A nanobody against a HEPN domain-containing protein

The nanobody covered a largely helical surface, with adjoining loops, on a HEPN domain-containing protein from Bacteria candidate phyla. This surface mixed asparagines and charged side chains with exposed aliphatic and aromatic ones. All structures and binding effects described here were computed, and none was measured.

Target sequence: MDYKEVVMYWKKTAEHDFDTMLGLKKLKRYSDCLFFGHIVLEKILKALVVKITKKQSPRIHDLVRLHDLAKLNLSEEYILFLKEVNNFNIATRYPDFKLQFYQVCTRDFTEGYYKRIVALYEMLCQKLK

Starting nanobody: DVQLVESGGGLVQAGGSLRLSCAASGFTSDSDIMYWGRQAPGKGREWVSGIMSLGVPLAYASSVKGRFTISRDNAKNTLYLQMNNLKPEDTALYYCARAVEGDDIKDYWGQGTQVTVSS

The two are predicted to dock like this:
């Protein structure tokens, strides 16, 4: 097993999903955009986990746990943000929440999270280099 | 050892107010969605409202919008429902529930607190 190939896999699939997230934002598909924001951060964090451990990343969706496994030691502000982004995954996986989540994801709500997701994704990409 | 204990129910006149609490224990994760449901006699369970882990409310059921307010205190691990301008049709067993990140879909439910609104 070559861990560098696994890192590249997660990086490339994160890049693919990042493009999808940008497209969903342009199409005003706000809840889908934020759901993909979670996916994008999950995948880039998995790349960082593989880089530091030289082992396959565990099959988890929890961004805070992935951050800890990657030993990133980000500030508390970032940890709280990852906790909130985790909610976008929870909200879309449970059928009872999905329609309610659609209603919460207005333009303004989405724009605030979208900008912070993009900034964090780009920062994590730099740490991968 | 996950426990959800509701309190604050009771008998109240139409137009009155009640505040429900749900004390949660046995959890270590902060990434969750907590929510209130209710069940009136002879009816199925009905969504009331939910709230994300850092205090952002999900949409309210149309029957309660503008009258009920959900909130949470993460330091006390407690969920709240402020119910104003109560109507007889709000009579129900109110229960809280918690959905968590990391496991498969696994809701934890309380036993409920009875709210009875007299005309």
């Amino acid at each position: 097993m070559d861990y560098k190939e696994v890192v590249m896999y997660w990086k490339k699939t994160a890049e693919h999903d990042f493009d999808t997230m940008l497209g969903l934002k342009k199409l005003k598909r706000y809840s889908d955009c934020l759901f993909f924001g979670h996916i994008v951060l999950e995948k880039i964090l998995k790349a960082l986990v593989v880089k530091i451990t030289k082992k396959q990343s565990p099959r988890i969706h929890d961004l805070v746990r992935l951050h800890d496994l990657a030993k990133l030691n980000l500030s508390e502000e970032y940890i709280l943000f990852l906790k909130e982004v985790n909610n976008f995954n929870i909200a879309t996986r449970y059928p009872d929440f999905k329609l309610q989540f659609y209603q919460v994801c207005t333009r303004d709500f989405t724009e605030g999270y979208y900008k912070r997701i993009v900034a964090l994704y780009e920062m994590l990409c730099q740490k991968l280099k | 050892d996950v426990q959800l204990v509701e309190s604050g129910g009771g008998l109240v006149q139409a137009g009155g107010s009640l505040r429900l609490s749900c004390a949660a224990s046995g959890f270590t994760s902060d990434s969750d969605i907590m929510y209130w449901g209710r069940q009136a006699p002879g009816k199925g369970r009905e969504w009331v409202s939910g709230i994300m882990s850092l205090g952002v409310p999900l949409a309210y059921a149309s029957s309660v919008k503008g009258r009920f307010t959900i909130s949470r205190d993460n330091a006390k691990n407690t969920l709240y429902l402020q119910m104003n301008n109560l109507k007889p049709e709000d009579t129900a067993l109110y229960y809280c529930a918690r959905a968590v990140e990391g496991d498969d879909i696994k809701d934890y439910w309380g036993q409920g607190t009875q709210v009875t609104v007299s005309s």

Residues are numbered sequentially along each chain, without an antibody scheme. In the starting model, Ser31 of the binder's CDR1 loop hydrogen-bonded to target Asn86, and Ser53 of CDR2 to target Asn87. Binder Ile33, Tyr35, Trp47 and Ala99 gathered around target Phe97, while CDR3 reached from target His61 and Asp62 across to Tyr94. Each mutant was made from the best design so far, the incumbent, and compared with it.

The S31E mutant scored below the starting design. The small CDR1 serine had rested against target Asn86 and hydrogen-bonded to it. The glutamate could not be placed reliably, so it is only an inference that a longer, charged side chain fitted that spot poorly.

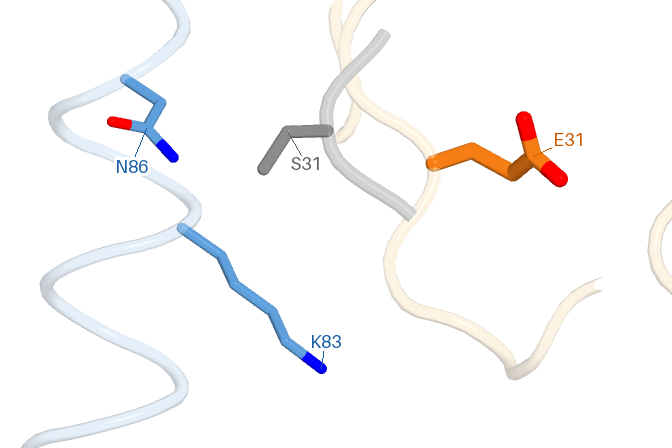
S31E is shown with target Lys83 and Asn86, with the old side chain in gray, the new one in orange and target residues in blue. Here and below, any dashes link polar atoms that lie close in one sampled model; the discussion ignores those that don't recur across predictions.

I105E, in CDR3, left predicted binding essentially unchanged and was not kept. The isoleucine had lain against target Tyr94, whereas the glutamate only grazed target Arg93. Binder Lys106 lost its backbone hydrogen bond to Tyr94, but binder Val100 gained one to Arg93, and CDR2 added packing on target Asn87 and Val104. These gains and losses may have cancelled.

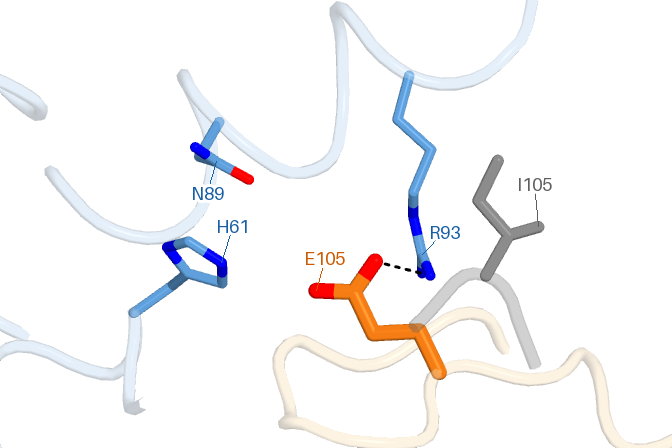
I105E is shown near target His61, Asn89 and Arg93, with the old binder laid onto the new pose.

With I33R, the modelled interaction got weaker. This CDR1 isoleucine had sat on a hydrophobic patch formed by target Ile90, Ala91 and Phe97. No dependable pose emerged for the mutant, but such a patch would probably offer a charged arginine little in exchange for the water it must shed.

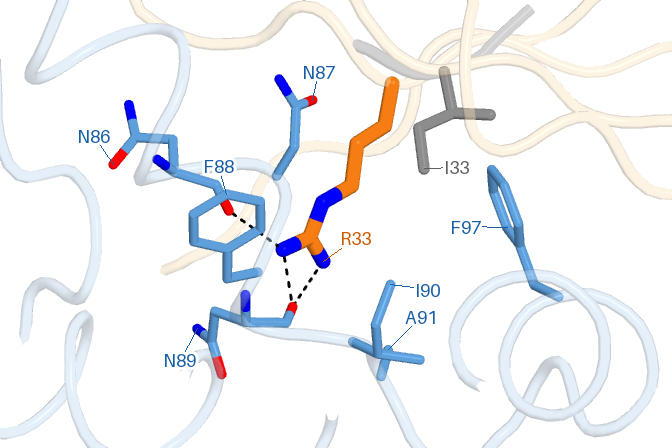
I33R is shown among target residues including Ile90, Ala91 and Phe97.

The CDR3 substitution K106Y came out about level in the prediction, and the incumbent stayed. The lysine had bonded to target Tyr94 through the backbone, and the tyrosine merely brushed that residue, so the added ring brought little packing. Elsewhere, binder Glu101 traded its contact with target Asp62 for a hydrogen bond to target Asn89, and binder Val56 met target Val104.

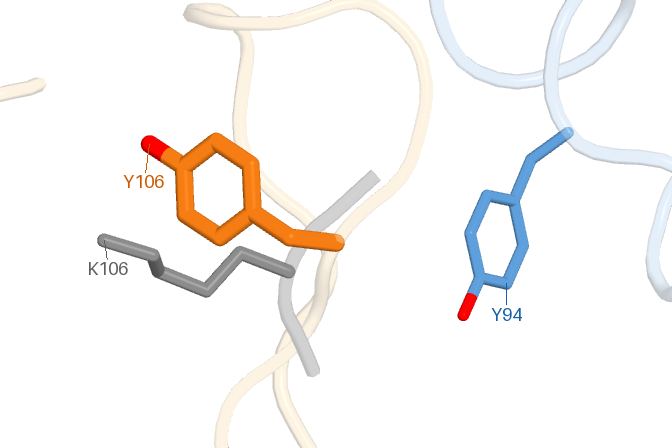
K106Y is shown beside target Tyr94.

S31N and L58F together were disfavored by the calculation. The first replaced the CDR1 serine bonded to target Asn86, and the second enlarged a CDR2 leucine that had lightly touched target Gln100, Phe101 and Val104. The mutant's pose was uncertain, and neither substitution could be singled out.

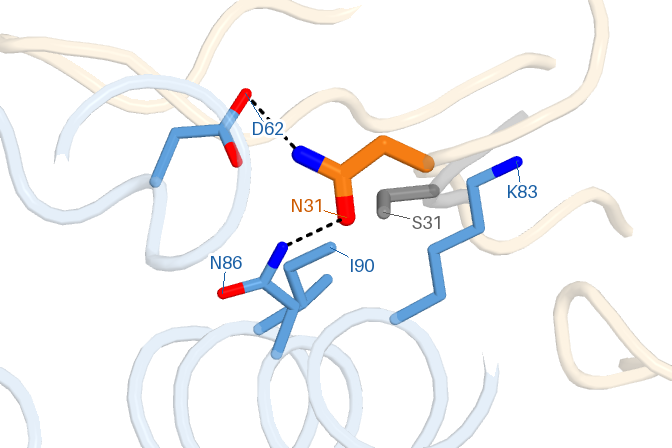
S31N is shown with target Asp62, Lys83, Asn86 and Ile90.

The mutant combining S31K and S53D also came out behind in the prediction. The binder's serines had hydrogen-bonded to neighboring target residues, Asn86 and Asn87. Bulkier, charged replacements may have disrupted this close polar fit, although the model gave no trustworthy arrangement for either.

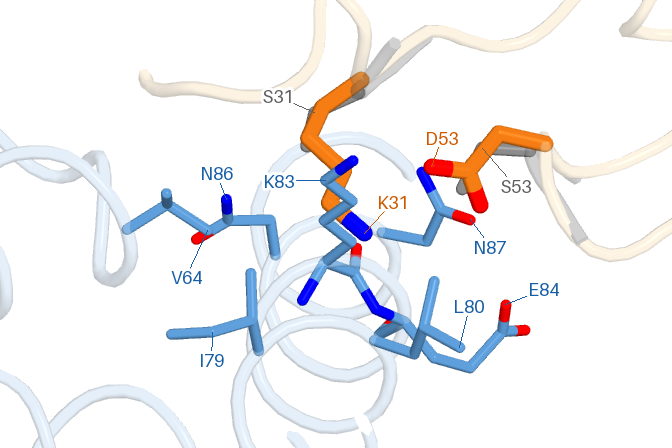
S31K and S53D are shown near target Lys83, Glu84, Asn86 and Asn87, with the mutant laid onto the earlier design's pose.

E101Q improved predicted binding, and this mutant became the incumbent. The CDR3 glutamate had packed against target His61, Asp62 and Ile90. Glutamine kept those contacts, reached target Asn86 and hydrogen-bonded to target Asn89. It has nearly the same shape as glutamate but is neutral and can donate hydrogen bonds, so it plausibly relieved repulsion from Asp62 while suiting the asparagines. Binder Leu54, Val56 and Ile105 also gained packing, though binder Lys106 lost its backbone bond to target Tyr94.

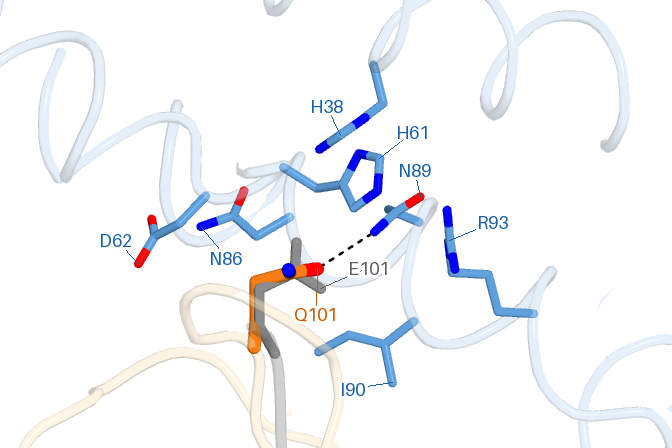
E101Q is shown with target residues including His61, Asp62, Asn86, Asn89 and Ile90.

S53R with P57N, both in CDR2, scored below the new incumbent. The arginine retained the backbone hydrogen bond to target Asn87 but lost the serine's side-chain bond, and it brought a positive charge close to target Lys83. Binder Ser31 also lost a bond to the Lys83 backbone. Binder position 57 only skimmed target Val104 before and after, so the contacts pointed toward the arginine, though it was not tested alone.

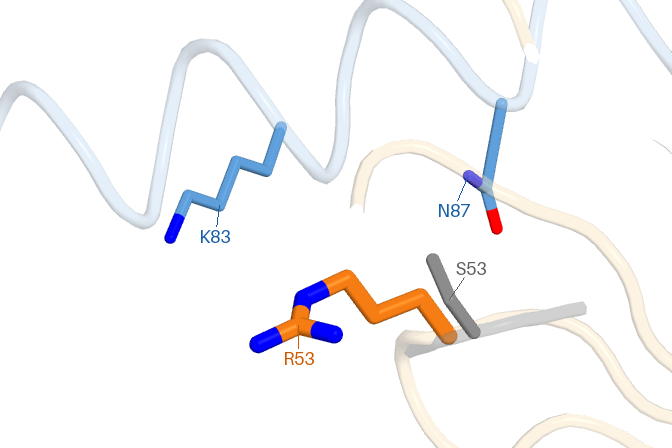
S53R is shown with target Lys83 and Asn87.

Predicted binding was greatly reduced by M52H with Q101T. In CDR2, Met52 had lain against target Asn87 and Phe101, while binder Gln101 had bonded to target Asn89. Threonine may be too short to make that bond, and histidine is more polar and less pliable than methionine. Without a reliable pose, either or both could have been responsible.

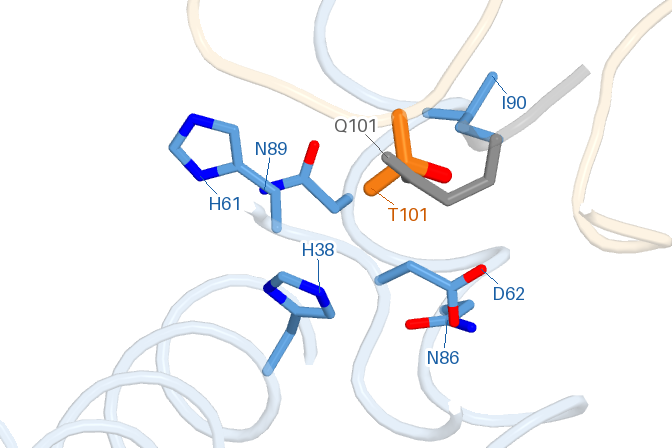
Q101T is shown with target residues including His61, Asp62, Asn86 and Asn89.

The A59L mutant scored far below the incumbent. This CDR2 alanine had packed against target Gln100, and the leucine could not be positioned with confidence. A likely reading is that there was room for a methyl group and little more, since a modest contact can mark a tight spot.

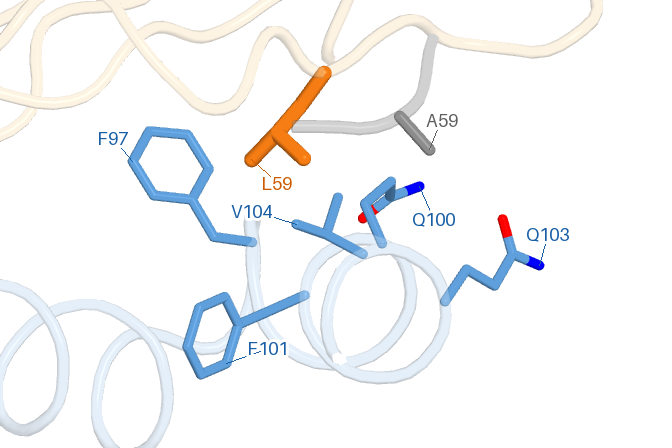
A59L is shown with target Phe97, Gln100, Phe101, Gln103 and Val104.

With I105Y and D107Q in CDR3, the modelled interaction got stronger, and both were carried forward alongside E101Q. Binder Tyr105 kept the isoleucine's contacts with target Arg93 and Tyr94, exchanged target Ile90 for His61, and added a hydrogen bond to target Asn89 and a backbone bond to Tyr94. Binder Gln107 still lay against Tyr94 but gave up the aspartate's hydrogen bond to it, bonding instead to target Asp96.

Binder Tyr35 now engaged Asp96 too, and binder Asp32 gained a backbone bond to target Asn87, while some CDR2 packing was lost. Tyrosine's combination of ring and hydroxyl may have helped, as may the removal of a negative charge near Asp96. Their shares could not be separated.

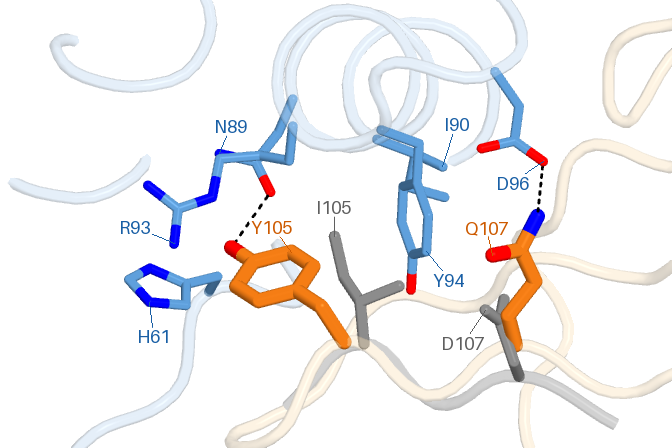
I105Y and D107Q are shown with target His61, Asn89, Ile90, Arg93, Tyr94 and Asp96.

L54R came out behind this incumbent in the prediction. Leucine and arginine at this CDR2 position both packed against target Leu80 and Glu84, so the contacts did not explain the result. An opposite charge nearby was not enough to make arginine the better choice.

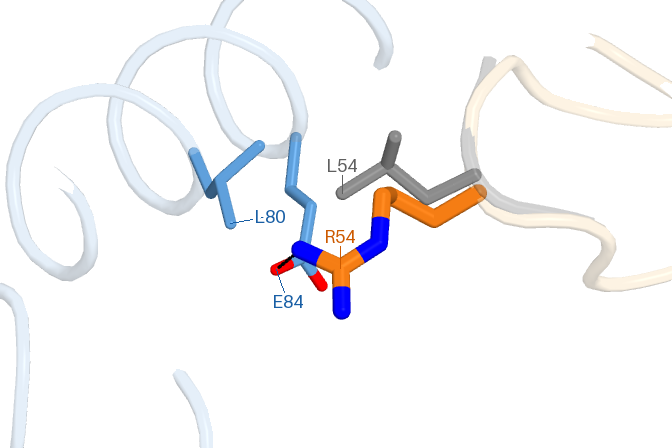
L54R is shown with target Leu80 and Glu84.

The pairing of S31G and A99Y was strongly disfavored by the calculation. Glycine removed the binder hydroxyl beside target Asn86, and tyrosine put a large ring where the CDR3 alanine had nestled against target Tyr94 and Phe97. Lost bonding and crowding were both plausible, but no credible pose was available to distinguish them.

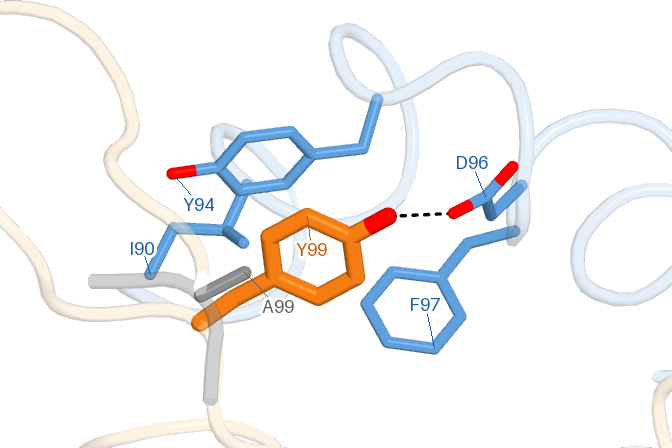
A99Y is shown with target Ile90, Tyr94, Asp96 and Phe97.

A99V reduced predicted binding. Valine kept the alanine's contacts with target Tyr94 and Phe97 and added target Ile90. However, binder Tyr35 and the framework residue Trp47 both lost contact with target Asp96, including the tyrosine's hydrogen bond. Even this small increase in bulk seemed to shift the interface, gaining local packing at a cost to the neighbors.

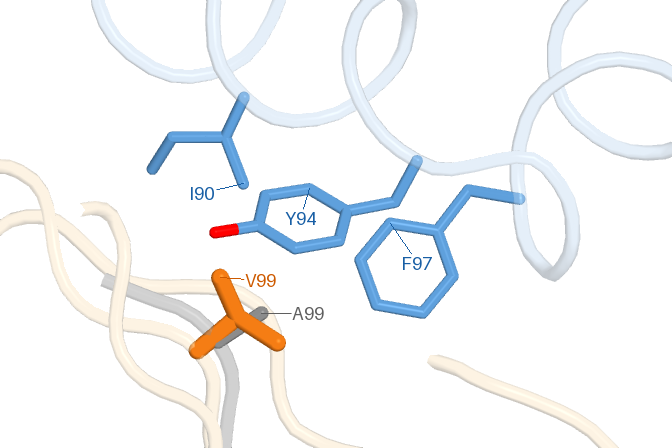
A99V is shown with target Ile90, Tyr94 and Phe97.

When A99P was combined with Y105E, the modelled interaction got much weaker. Both original CDR3 residues had touched target Tyr94, and the tyrosine had also bonded to target Asn89. Proline could have distorted the backbone, and glutamate could not supply a ring's broad surface, but the pose was too uncertain to confirm either idea.

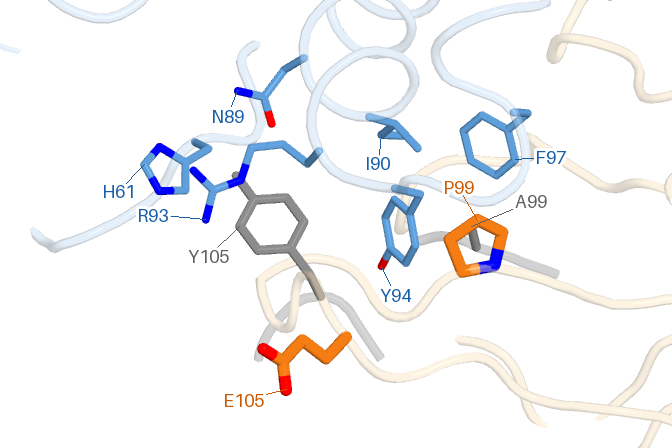
Y105E and A99P are shown near target Asn89, Arg93, Tyr94 and Phe97, with the mutant laid onto the earlier design's pose.

S31G on its own scored far below the incumbent. The serine's hydrogen bond and packing with target Asn86 disappeared, leaving only a glancing contact with target Ile90. Losses spread further, as binder Asp32 gave up its backbone bond to target Asn87, and binder Trp47 and Tyr105 parted from target Asp96 and His61, respectively. The serine probably helped to seat the whole loop. Its loss could have sufficed for the earlier result with A99Y, which left that tyrosine's own effect unknown.

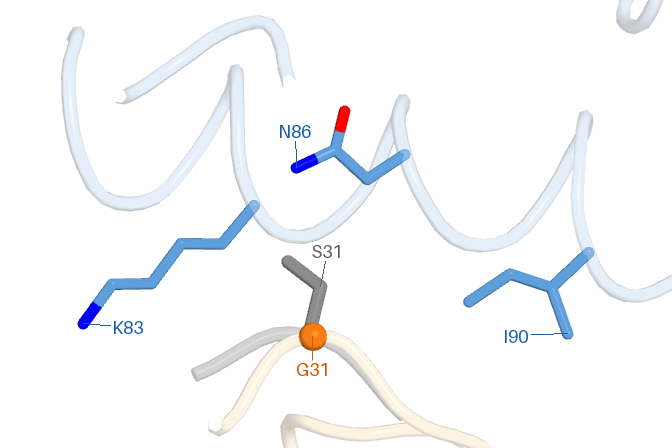
S31G is shown with target Lys83, Asn86 and Ile90.

D30N, in CDR1, was favored by the calculation and was kept. The aspartate had rested against target Lys83, whereas the asparagine packed against target Asp62 and Val64 and hydrogen-bonded to Asp62. A neutral amide could presumably approach a carboxylate that would have repelled the original acid.

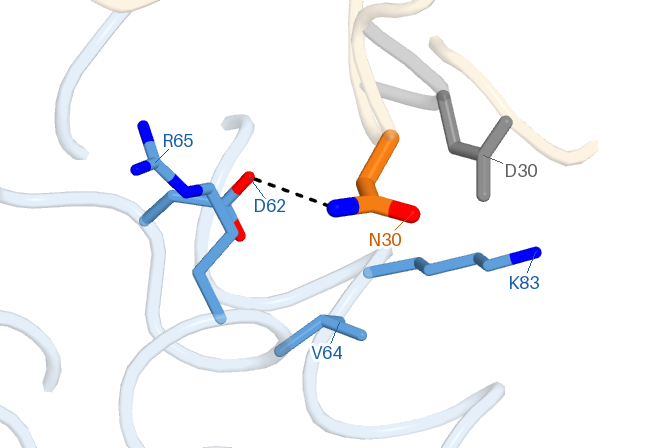
D30N is shown with target Asp62, Val64, Arg65 and Lys83.

The best design overall carried D30N, E101Q, I105Y and D107Q. It came out far ahead of the start in the prediction, and its interface was modelled with moderate confidence.

Final nanobody: DVQLVESGGGLVQAGGSLRLSCAASGFTSNSDIMYWGRQAPGKGREWVSGIMSLGVPLAYASSVKGRFTISRDNAKNTLYLQMNNLKPEDTALYYCARAVQGDDYKQYWGQGTQVTVSS

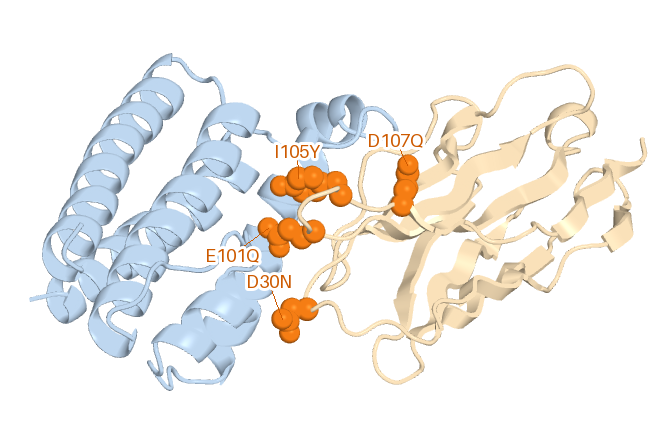
The whole final complex is shown with the target in pale blue, the binder in pale orange and the side chains that differ from the start as orange spheres.

Against this target, the predictions favored neutral amides at binder positions 30 and 101, near target Asp62. In the final model, binder Gln101 hydrogen-bonded to target His38, Asn86, Asn89 and the backbone of His61. Binder Tyr105 and Gln107 were favored as a pair, covering target Tyr94 and bonding to target Asn89 and Asp96. Serine was preferred at binder position 31, facing target Asn86, and apparently at 53, facing target Asn87, although position 53 was changed only in double mutants.

Around target Ile90 and Phe97, the predictions favored hydrophobic Ile33 and small Ala99 on the binder, supported by Tyr35 and Trp47, which were never varied. In CDR2 they preferred leucine at 54 and alanine at 59. They argued against added bulk at binder positions 59 and 99, arginine at 33 or 54, removing or lengthening the side chain at 31, and acidic side chains close to the target's aspartates.